# Mutating an antibody Fv against ribosomal protein bL28

The target was bL28, a protein of the large subunit of the bacterial ribosome. Its site was mostly helical, centered on a glycine-containing loop and the helices on either side.

Target sequence: MSKCEITGKGPVVKNLVSHSNIKTKTTAQPNVQKKRIFSRSLNAMVRLNIATSALRDMEHVGGFDAYILGTNDATLSKRAMAVKMRIKKKISSKK

Starting Fv: VH: QVQLVQSGAEVKKPGSSVKVSCKASGGSLDNLVIHWVRQAPGQGLEYLGYILMEYGYPNYNEKFKGRVTITADKSTSTAYMELSSLRSEDTAVYYCARSIIFDPSQAFKYWGQGTMVTVSS VL: DVVMTQSPLSLPVTLGQPASISCRSSQSLVDDDGDNYLYWFQQRPGQSPRRLIYKASNRSSGVPDRFSGSGSGTDFTLKISRVEAEDVGVYYCMQDFKIPPTFGQGTKLEIK

A model of the two together, with the target as the first chain:
């Protein structure tokens, strides 16, 4: 499974109890999906591998552009960073 | 010491526009969100939209899309809200409020003093 | 839009007595991490709103510990353990789970 291109999160190992009455801990795993995501600034779809939690955060702020602009550059993949830079350039040219 | 200072009260005629300013001081522009909220006399609070200050990127409540324009001047750390085609029901106190995007501990934590806008014929 | 419903809308209270305000949302406000995007504000007469509680139960700095928030999902409560004269005003709940943020109608707290 690939990592989220925005948050940098990827799959983690899960451990489950094998013996009948013995339990082991399980860890949450981010679900990463290939998605086409609309950018209002670019007026175009962009393709990214993105965690489902990031998709919900995107909806909370009202769109992809606000979400990626508010995201720390250090967590972005090269492709996501390129998309952010295209958005920043488009926004500044509309002034 | 974060502070939001708004422009002064306005009296406007129906059909005109008003532009309210909100100067944010005491913090970085990084991930800074300025919200606009209004309150008609004796009424509750109603959300207009926000701007992501660093990039001048606005997002509007669909109810007001087409009449409200939110902008930012980074050099003065000032957000502006302009409401056009004013009607008597737009008479309200207009507030700005501050958040940091994705930080609920900072969500709507600081508010401006409010700007009374009166629309009268 | 998420509809926020407060009760009561008017709350007369004797000084020193407890007060309780209910807020109900038309949708769940809890995320996958268990955080509730529910906020409480106090608006004293003639003043701007002041945030009291964020994420349903966290007091803002400078807010007295007689204020507490509780609840999850769709049902939330603001409690004041001992009402003081300075607590007079209107109290609003707000959700910030889904844009646009929406507010309850307000609860006017008055001293009997």
């Amino acid at each position: 499974m690939s990592k989220c291109e925005i948050t940098g999160k990827g799959p983690v190992v899960k451990n489950l109890v094998s013996h009948s009455n013995i339990k082991t801990k399980t860890t949450a795993q981010p679900n990463v999906q290939k998605k086409r995501i609309f950018s209002r600034s670019l007026n175009a779809m962009v393709r990214l591998n993105i965690a489902t939690s990031a998709l919900r955060d995107m909806e909370h702020v009202g769109g992809f552009d606000a979400y990626i602009l508010g995201t720390n550059d250090a967590t972005l993949s090269k492709r996501a960073m390129a998309v952010k830079m295209r958005i920043k350039k488009k926004i500044s040219s509309k002034k | 010491q974060v502070q939001l200072v708004q422009s002064g009260a306005e009296v406007k005629k129906p059909g005109s526009s008003v532009k309210v300013s909100c100067k944010a001081s005491g913090g970085s522009l990084d991930n800074l969100v300025i919200h606009w909220v209004r309150q008609a006399p004796g009424q509750g609070l109603e959300y207009l939209g926000y701007i992501l200050m660093e990039y001048g990127y606005p997002n509007y409540n669909e109810k007001f899309k087409g009449r409200v324009t939110i902008t930012a001047d980074k050099s003065t750390s000032t957000a502006y809200m302009e409401l056009s085609s004013l009607r008597s029901e737009d008479t309200a106190v207009y507030y700005c409020a501050r958040s940091i995007i994705f930080d609920p501990s900072q969500a709507f934590k600081y508010w401006g003093q409010g700007t009374m806008v009166t629309v009268s014929s | 839009d998420v509809v926020m419903t407060q009760s009561p809308l008017s709350l007369p209270v004797t000084l020193g007595q407890p007060a309780s305000i209910s807020c109900r949302s038309s949708q769940s406000l809890v995320d996958d991490d268990g955080d509730n995007y529910l906020y409480w504000f106090q608006q004293r007469p003639g003043q701007s709103p002041r945030r009291l509680i964020y994420k349903a139960s966290n007091r803002s700095s400078g807010v007295p510990d007689r204020f507490s928030g509780s609840g999850s999902g769709t049902d939330f409560t603001l409690k004041i353990s001992r009402v003081e004269a300075e607590d007079v005003g209107v109290y609003y709940c707000m959700q910030d789970f889904k844009i646009p943020p929406t507010f309850g109608q307000g609860t006017k707290l008055e001293i009997k």

All structures were computed, and every statement about binding rests on a prediction for the interface, with nothing measured. HC and LC mark the antibody's heavy and light chains, each numbered sequentially. Each mutant was compared with the incumbent, the best design up to that point.

1. HC Y50V replaced a CDR-H2 tyrosine that hydrogen-bonded to the backbone of target Val61. The mutant was a far poorer predicted binder. It could not be placed reliably on the target, but valine presumably lacked both the reach and the hydroxyl for that bond.

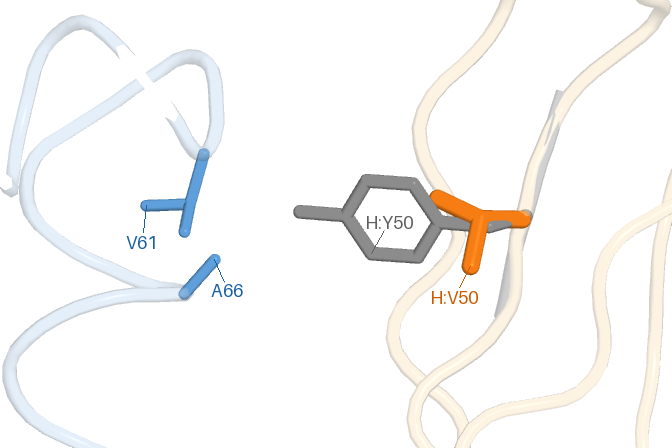
HC Y50V is overlaid on the incumbent's pose near target Val61 and Ala66, with the old side chain gray, the new one orange and target residues blue. Only one of the repeated predictions is pictured each time, with dashes for its possible hydrogen bonds; the text counts only contacts that most of the models share.

2. HC N59L changed a CDR-H2 asparagine that hydrogen-bonded to the backbone of target Val61 and Gly62. The predicted effect was neutral, and the asparagine stayed. Leucine rested against target Gly62, so packing may have offset the lost bonds.

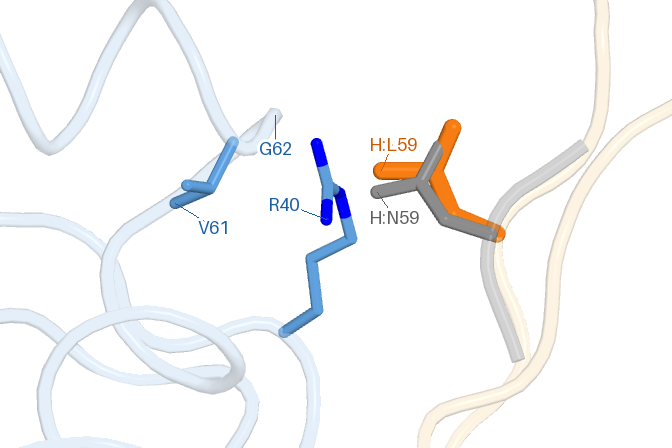
HC N59L is shown with target Arg40, Val61 and Gly62.

3. HC Y57L removed a CDR-H2 tyrosine that hydrogen-bonded to target Arg40 and Asp65 and lay against both, as well as Ala66 and Leu69. A large predicted loss followed. No dependable pose emerged, though leucine probably could not replace a broad ring with a polar tip.

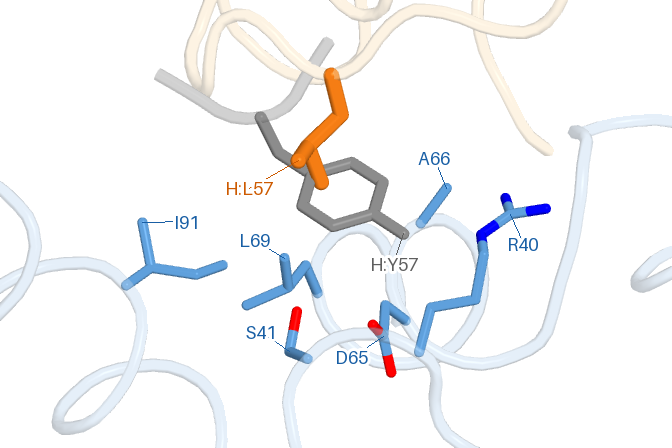
HC Y57L is shown with target Arg40, Asp65, Ala66 and Leu69.

4. LC D32Y replaced a CDR-L1 aspartate that formed a salt bridge with target Arg56. The mutant ranked higher and became the incumbent. Tyrosine packed against target Thr52, while HC Asn59 lost its bond to target Val61. The new packing may have helped, as may removing a negative charge from beside a helix that also carries target Asp57.

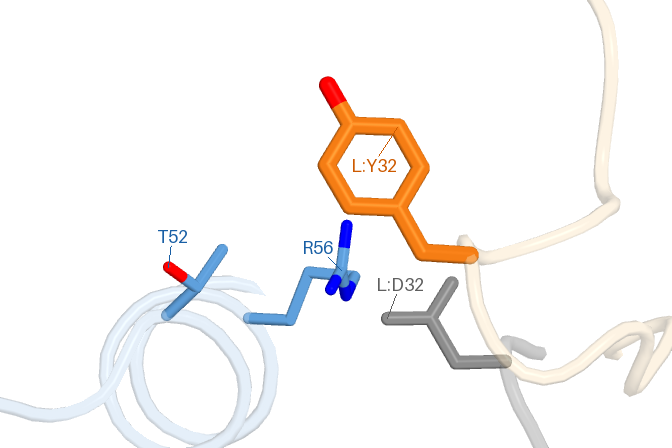
LC D32Y is shown with target Thr52 and Arg56.

5. HC N59S shortened the asparagine that still bonded to the backbone of target Gly62. This mutation was expected to reduce affinity. Serine made no consistent contact, and HC Tyr57 lost its bond to target Arg40. Unlike leucine, serine was probably too small to offer packing in exchange.

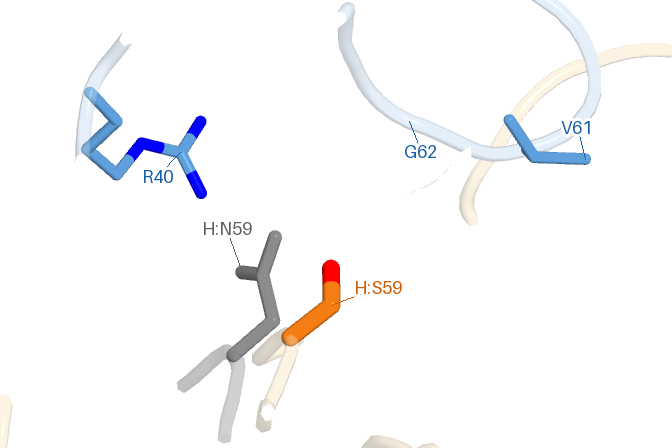
HC N59S is shown with target Arg40, Val61 and Gly62.

6. HC Y50H put a smaller, polar ring in place of the tyrosine bonded to the backbone of target Val61. The predicted effect was strongly negative. The complex was too uncertain to interpret, but the outcome suggested that a ring able to hydrogen-bond was insufficient without tyrosine's length.

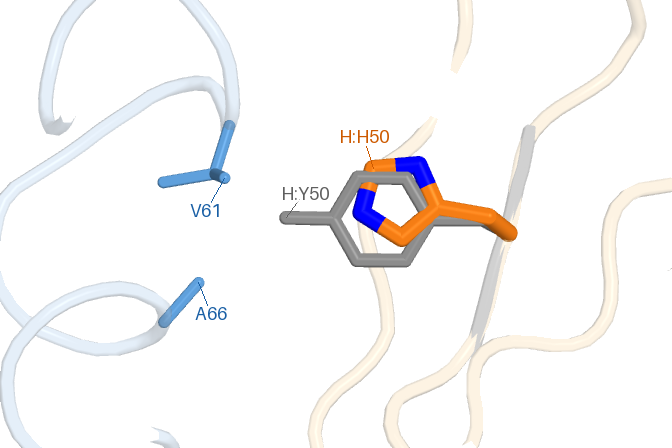
HC Y50H is overlaid on the incumbent's pose near target Val61 and Ala66.

7. HC I101L moved the branch point of a CDR-H3 side chain that lay against target Val61. The result was a better predicted binder, and the mutation was kept. Leucine held the same contact, HC Asn31 gained a hydrogen bond to the backbone of target Gly70, and LC Ile99 lost a contact with target Val61. The altered shape may have let the Fv settle more favorably.

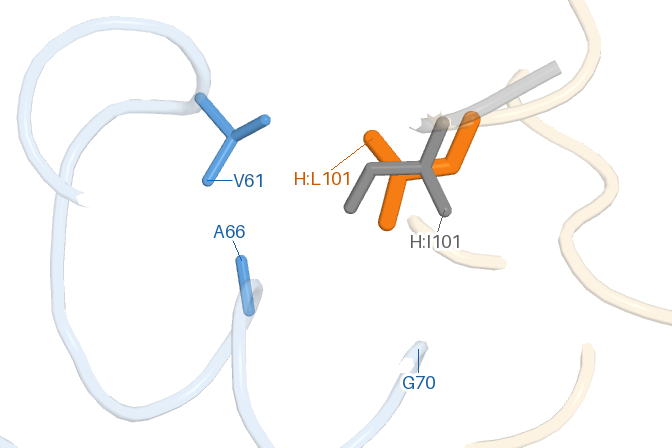
HC I101L is shown with target Val61, Ala66 and Gly70.

8. HC F102Y added a hydroxyl to the CDR-H3 ring that packed against target Val61, Tyr67 and Gly70. The mutant ranked far lower. Tyrosine hydrogen-bonded to the backbone of target Tyr67 but lost contact with Val61, which LC Ile99 touched again. The new bond apparently could not repay the cost of fitting a polar group into a nonpolar contact.

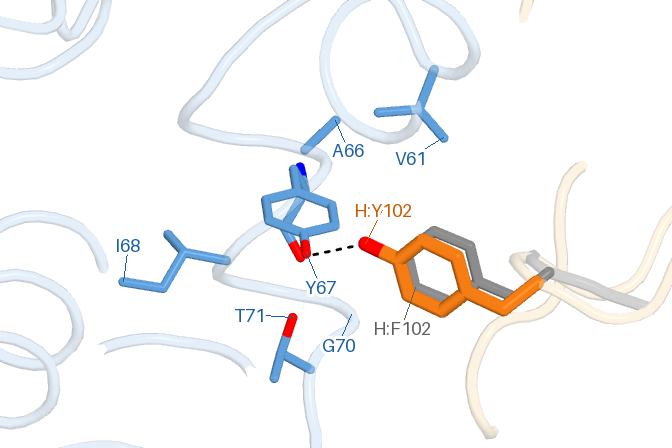
HC F102Y is shown with target Val61, Tyr67 and Gly70.

9. LC I99Y enlarged a CDR-L3 residue that rested on target Gly62. It brought a predicted gain and was carried forward. Tyrosine covered target Val61 and Gly62, and its backbone hydrogen-bonded to that of Glu59. HC Asn59 gained bonds to target Arg40 and the Val61 backbone, while the backbone bond to target His60 passed from LC Phe97 to LC Asp96. The ring probably suited the flat surface that glycine exposes and helped position its neighbors.

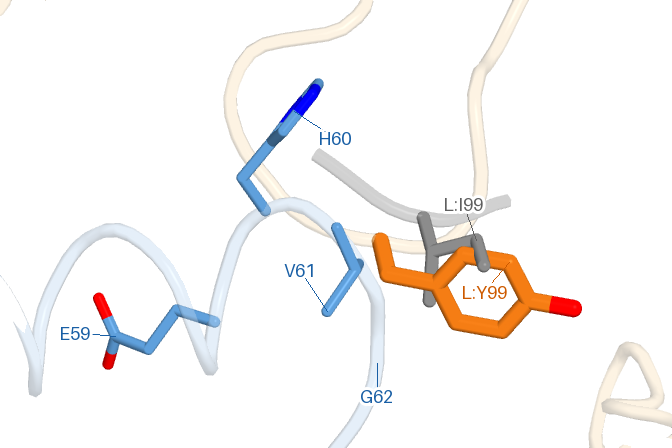
LC I99Y is shown with target Glu59, His60, Val61 and Gly62.

10. LC Y99T exchanged that tyrosine, in contact with target Glu59, Val61 and Gly62, for a small polar residue. The predicted effect was negative. Threonine touched only target Gly62, bonding to its backbone, and the bonds recently gained by HC Asn59 and LC Asp96 disappeared. That network seemed to depend on the ring.

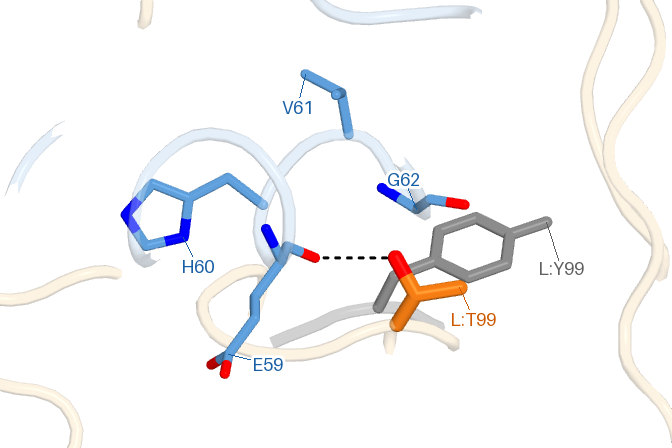
LC Y99T is shown with target Glu59, His60, Val61 and Gly62.

11. HC Y50M substituted a flexible, nonpolar chain for the tyrosine bonded to the backbone of target Val61. This made a poorer predicted binder. Methionine only grazed target Val61 and Ala66. Its length may explain why the loss was milder than with valine or histidine, but it supplied no replacement bond.

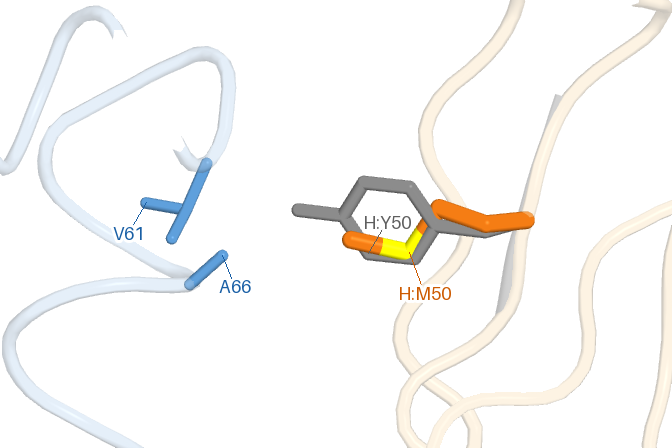
HC Y50M is shown with target Val61 and Ala66.

12. LC Y32S removed a ring that by then lay along target Ser53, Arg56 and Asp57 and hydrogen-bonded to Asp57. The mutant ranked about level, so tyrosine remained. Serine had no lasting contact, and LC Asp96 stopped packing against target His60. The earlier predicted gain here may therefore have owed more to losing aspartate than to adding a ring.

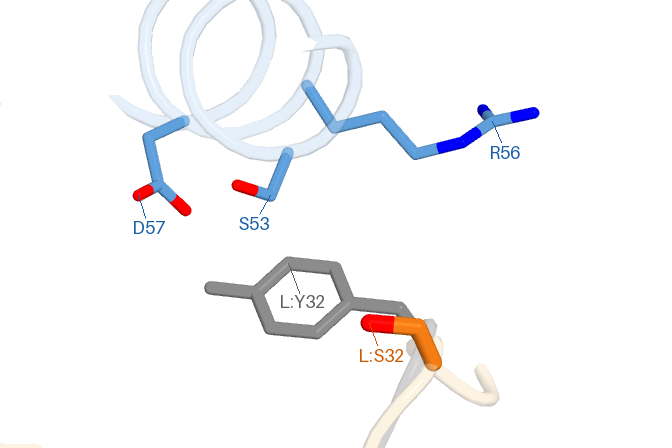
LC Y32S is shown with target Ser53, Arg56 and Asp57.

13. LC D96Q neutralized a CDR-L3 residue that touched target His60 and bonded to it through its own backbone. Predicted affinity was essentially unchanged, and the incumbent stood. Glutamine scarcely reached the histidine, but LC Asp31 and the LC Phe97 backbone bonded to it instead, perhaps compensating. LC Asp31 also came near the like charge of target Asp57.

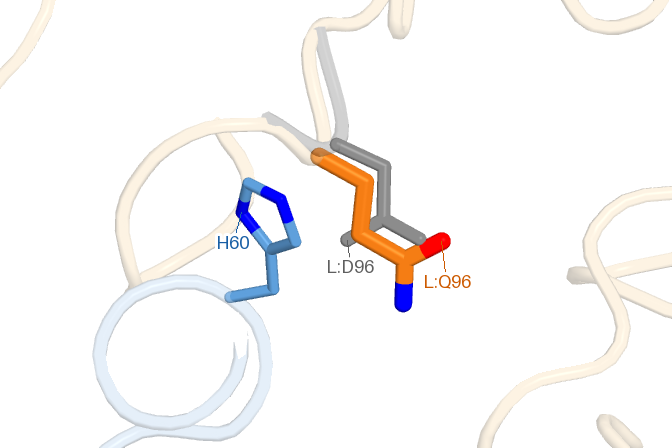
LC D96Q is shown with target His60.

14. HC N31S trimmed a CDR-H1 asparagine that sat against target Gly70 and bonded to its backbone. Neither gain nor loss was predicted, and the mutation was dropped. Serine merely brushed the glycine, HC Tyr57 lost its bond to target Arg40, and LC Asp96 lost its packing with target His60. The contacts did not explain why these losses cost so little.

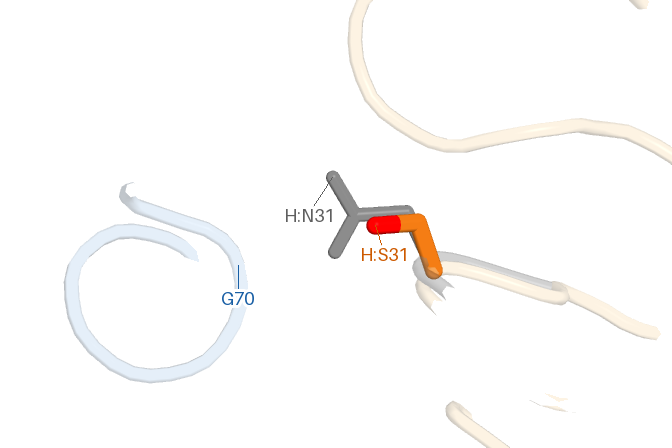
HC N31S is shown with target Gly70.

15. LC D96M placed a nonpolar chain where aspartate had packed against target His60 and made a backbone bond to it. The mutant was a comparable predicted binder and was not adopted. Methionine made only glancing contact, while LC Phe97 took over both interactions. The loop apparently had more than one way to hold this histidine.

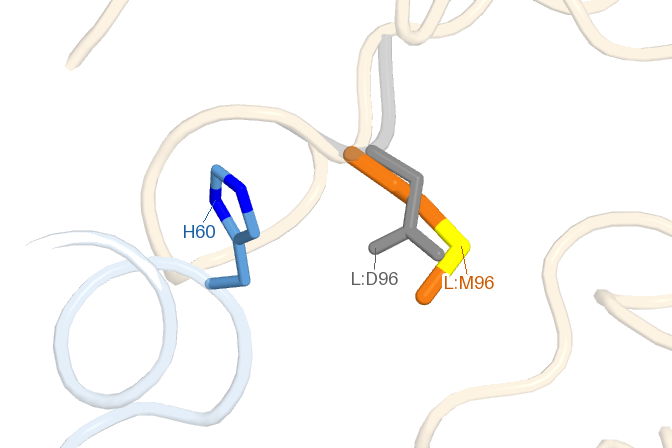
LC D96M is shown with target His60.

16. HC P58E introduced an acid at a CDR-H2 proline in marginal contact with target Arg40. The predicted effect was negligible, and proline stayed. Glutamate formed a salt bridge and a backbone hydrogen bond with that arginine. Losses elsewhere may have cancelled the benefit: the HC Asn59 bond to target Arg40, the HC Tyr57 bond to target Asp65, and LC Asp96 packing against target His60.

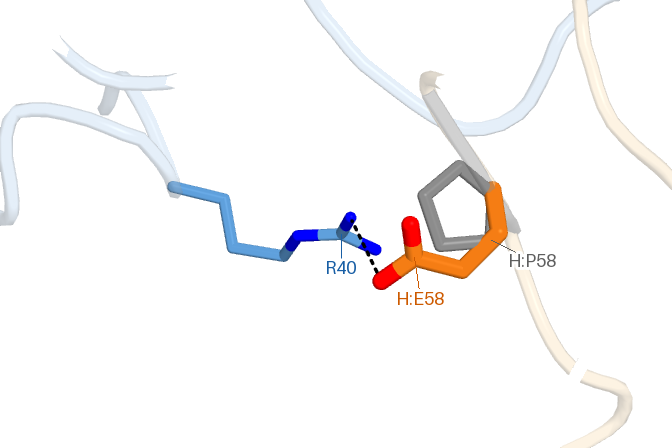
HC P58E is shown with target Arg40.

17. LC Y99K put a long, charged chain in place of the tyrosine that covered target Val61 and Gly62 and shared a backbone bond with Glu59. The mutation was expected to reduce affinity. Lysine kept the packing but not the bond, and HC Asn59 lost its bonds to target Arg40 and Val61. Reaching the same surface seemed insufficient without the rigid ring.

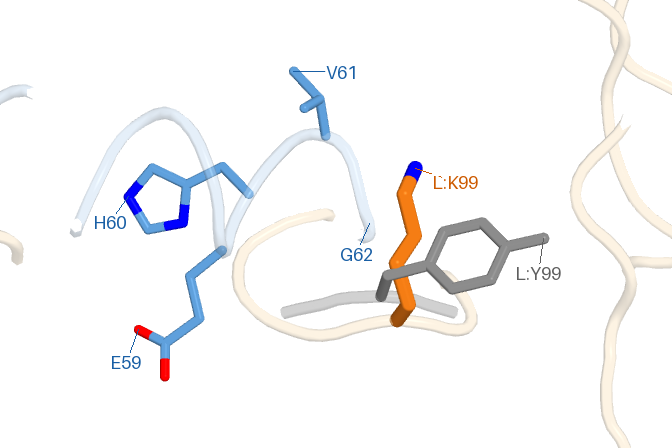
LC Y99K is shown with target Glu59, His60, Val61 and Gly62.

The highest-ranked design combined LC D32Y, HC I101L and LC I99Y. It was a far better predicted binder than the starting Fv, with a confidently modelled interface.

Final Fv: VH: QVQLVQSGAEVKKPGSSVKVSCKASGGSLDNLVIHWVRQAPGQGLEYLGYILMEYGYPNYNEKFKGRVTITADKSTSTAYMELSSLRSEDTAVYYCARSILFDPSQAFKYWGQGTMVTVSS VL: DVVMTQSPLSLPVTLGQPASISCRSSQSLVDYDGDNYLYWFQQRPGQSPRRLIYKASNRSSGVPDRFSGSGSGTDFTLKISRVEAEDVGVYYCMQDFKYPPTFGQGTKLEIK

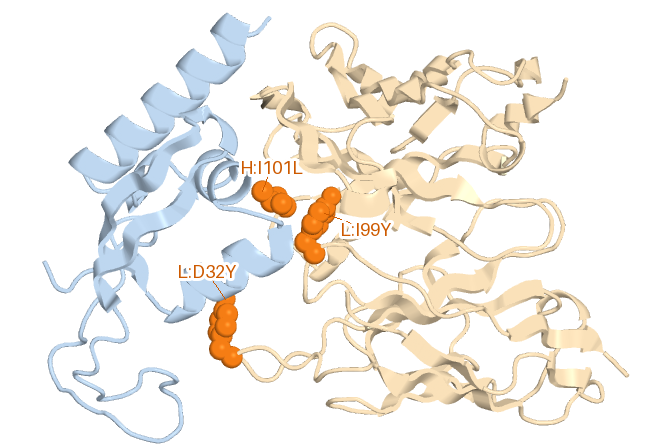
The final complex is shown with the target pale blue, the Fv pale orange and the mutated side chains as orange spheres.

The predictions favored a binder that surrounded target Val61 and the nearby loop and helix with aromatic and nonpolar side chains. HC Tyr50 reached the target's Val61 backbone, HC Tyr57 bridged target Arg40 and Asp65 while covering Ala66 and Leu69, and HC Phe102 lay against target Val61, Tyr67 and Gly70. Leucine was preferred to isoleucine at HC 101, and tyrosine to isoleucine, threonine or lysine at LC 99. HC 59 appeared to need the bulk of asparagine or leucine, and LC 32 an uncharged residue in place of aspartate. HC 31, HC 58 and LC 96 tolerated the substitutions tried.

The predictions disfavored replacing the tyrosines at HC 50, HC 57 and LC 99, shrinking HC 59, or adding a hydroxyl at HC 102. An added hydrogen bond or salt bridge did not ensure a predicted gain when existing contacts were lost along with it.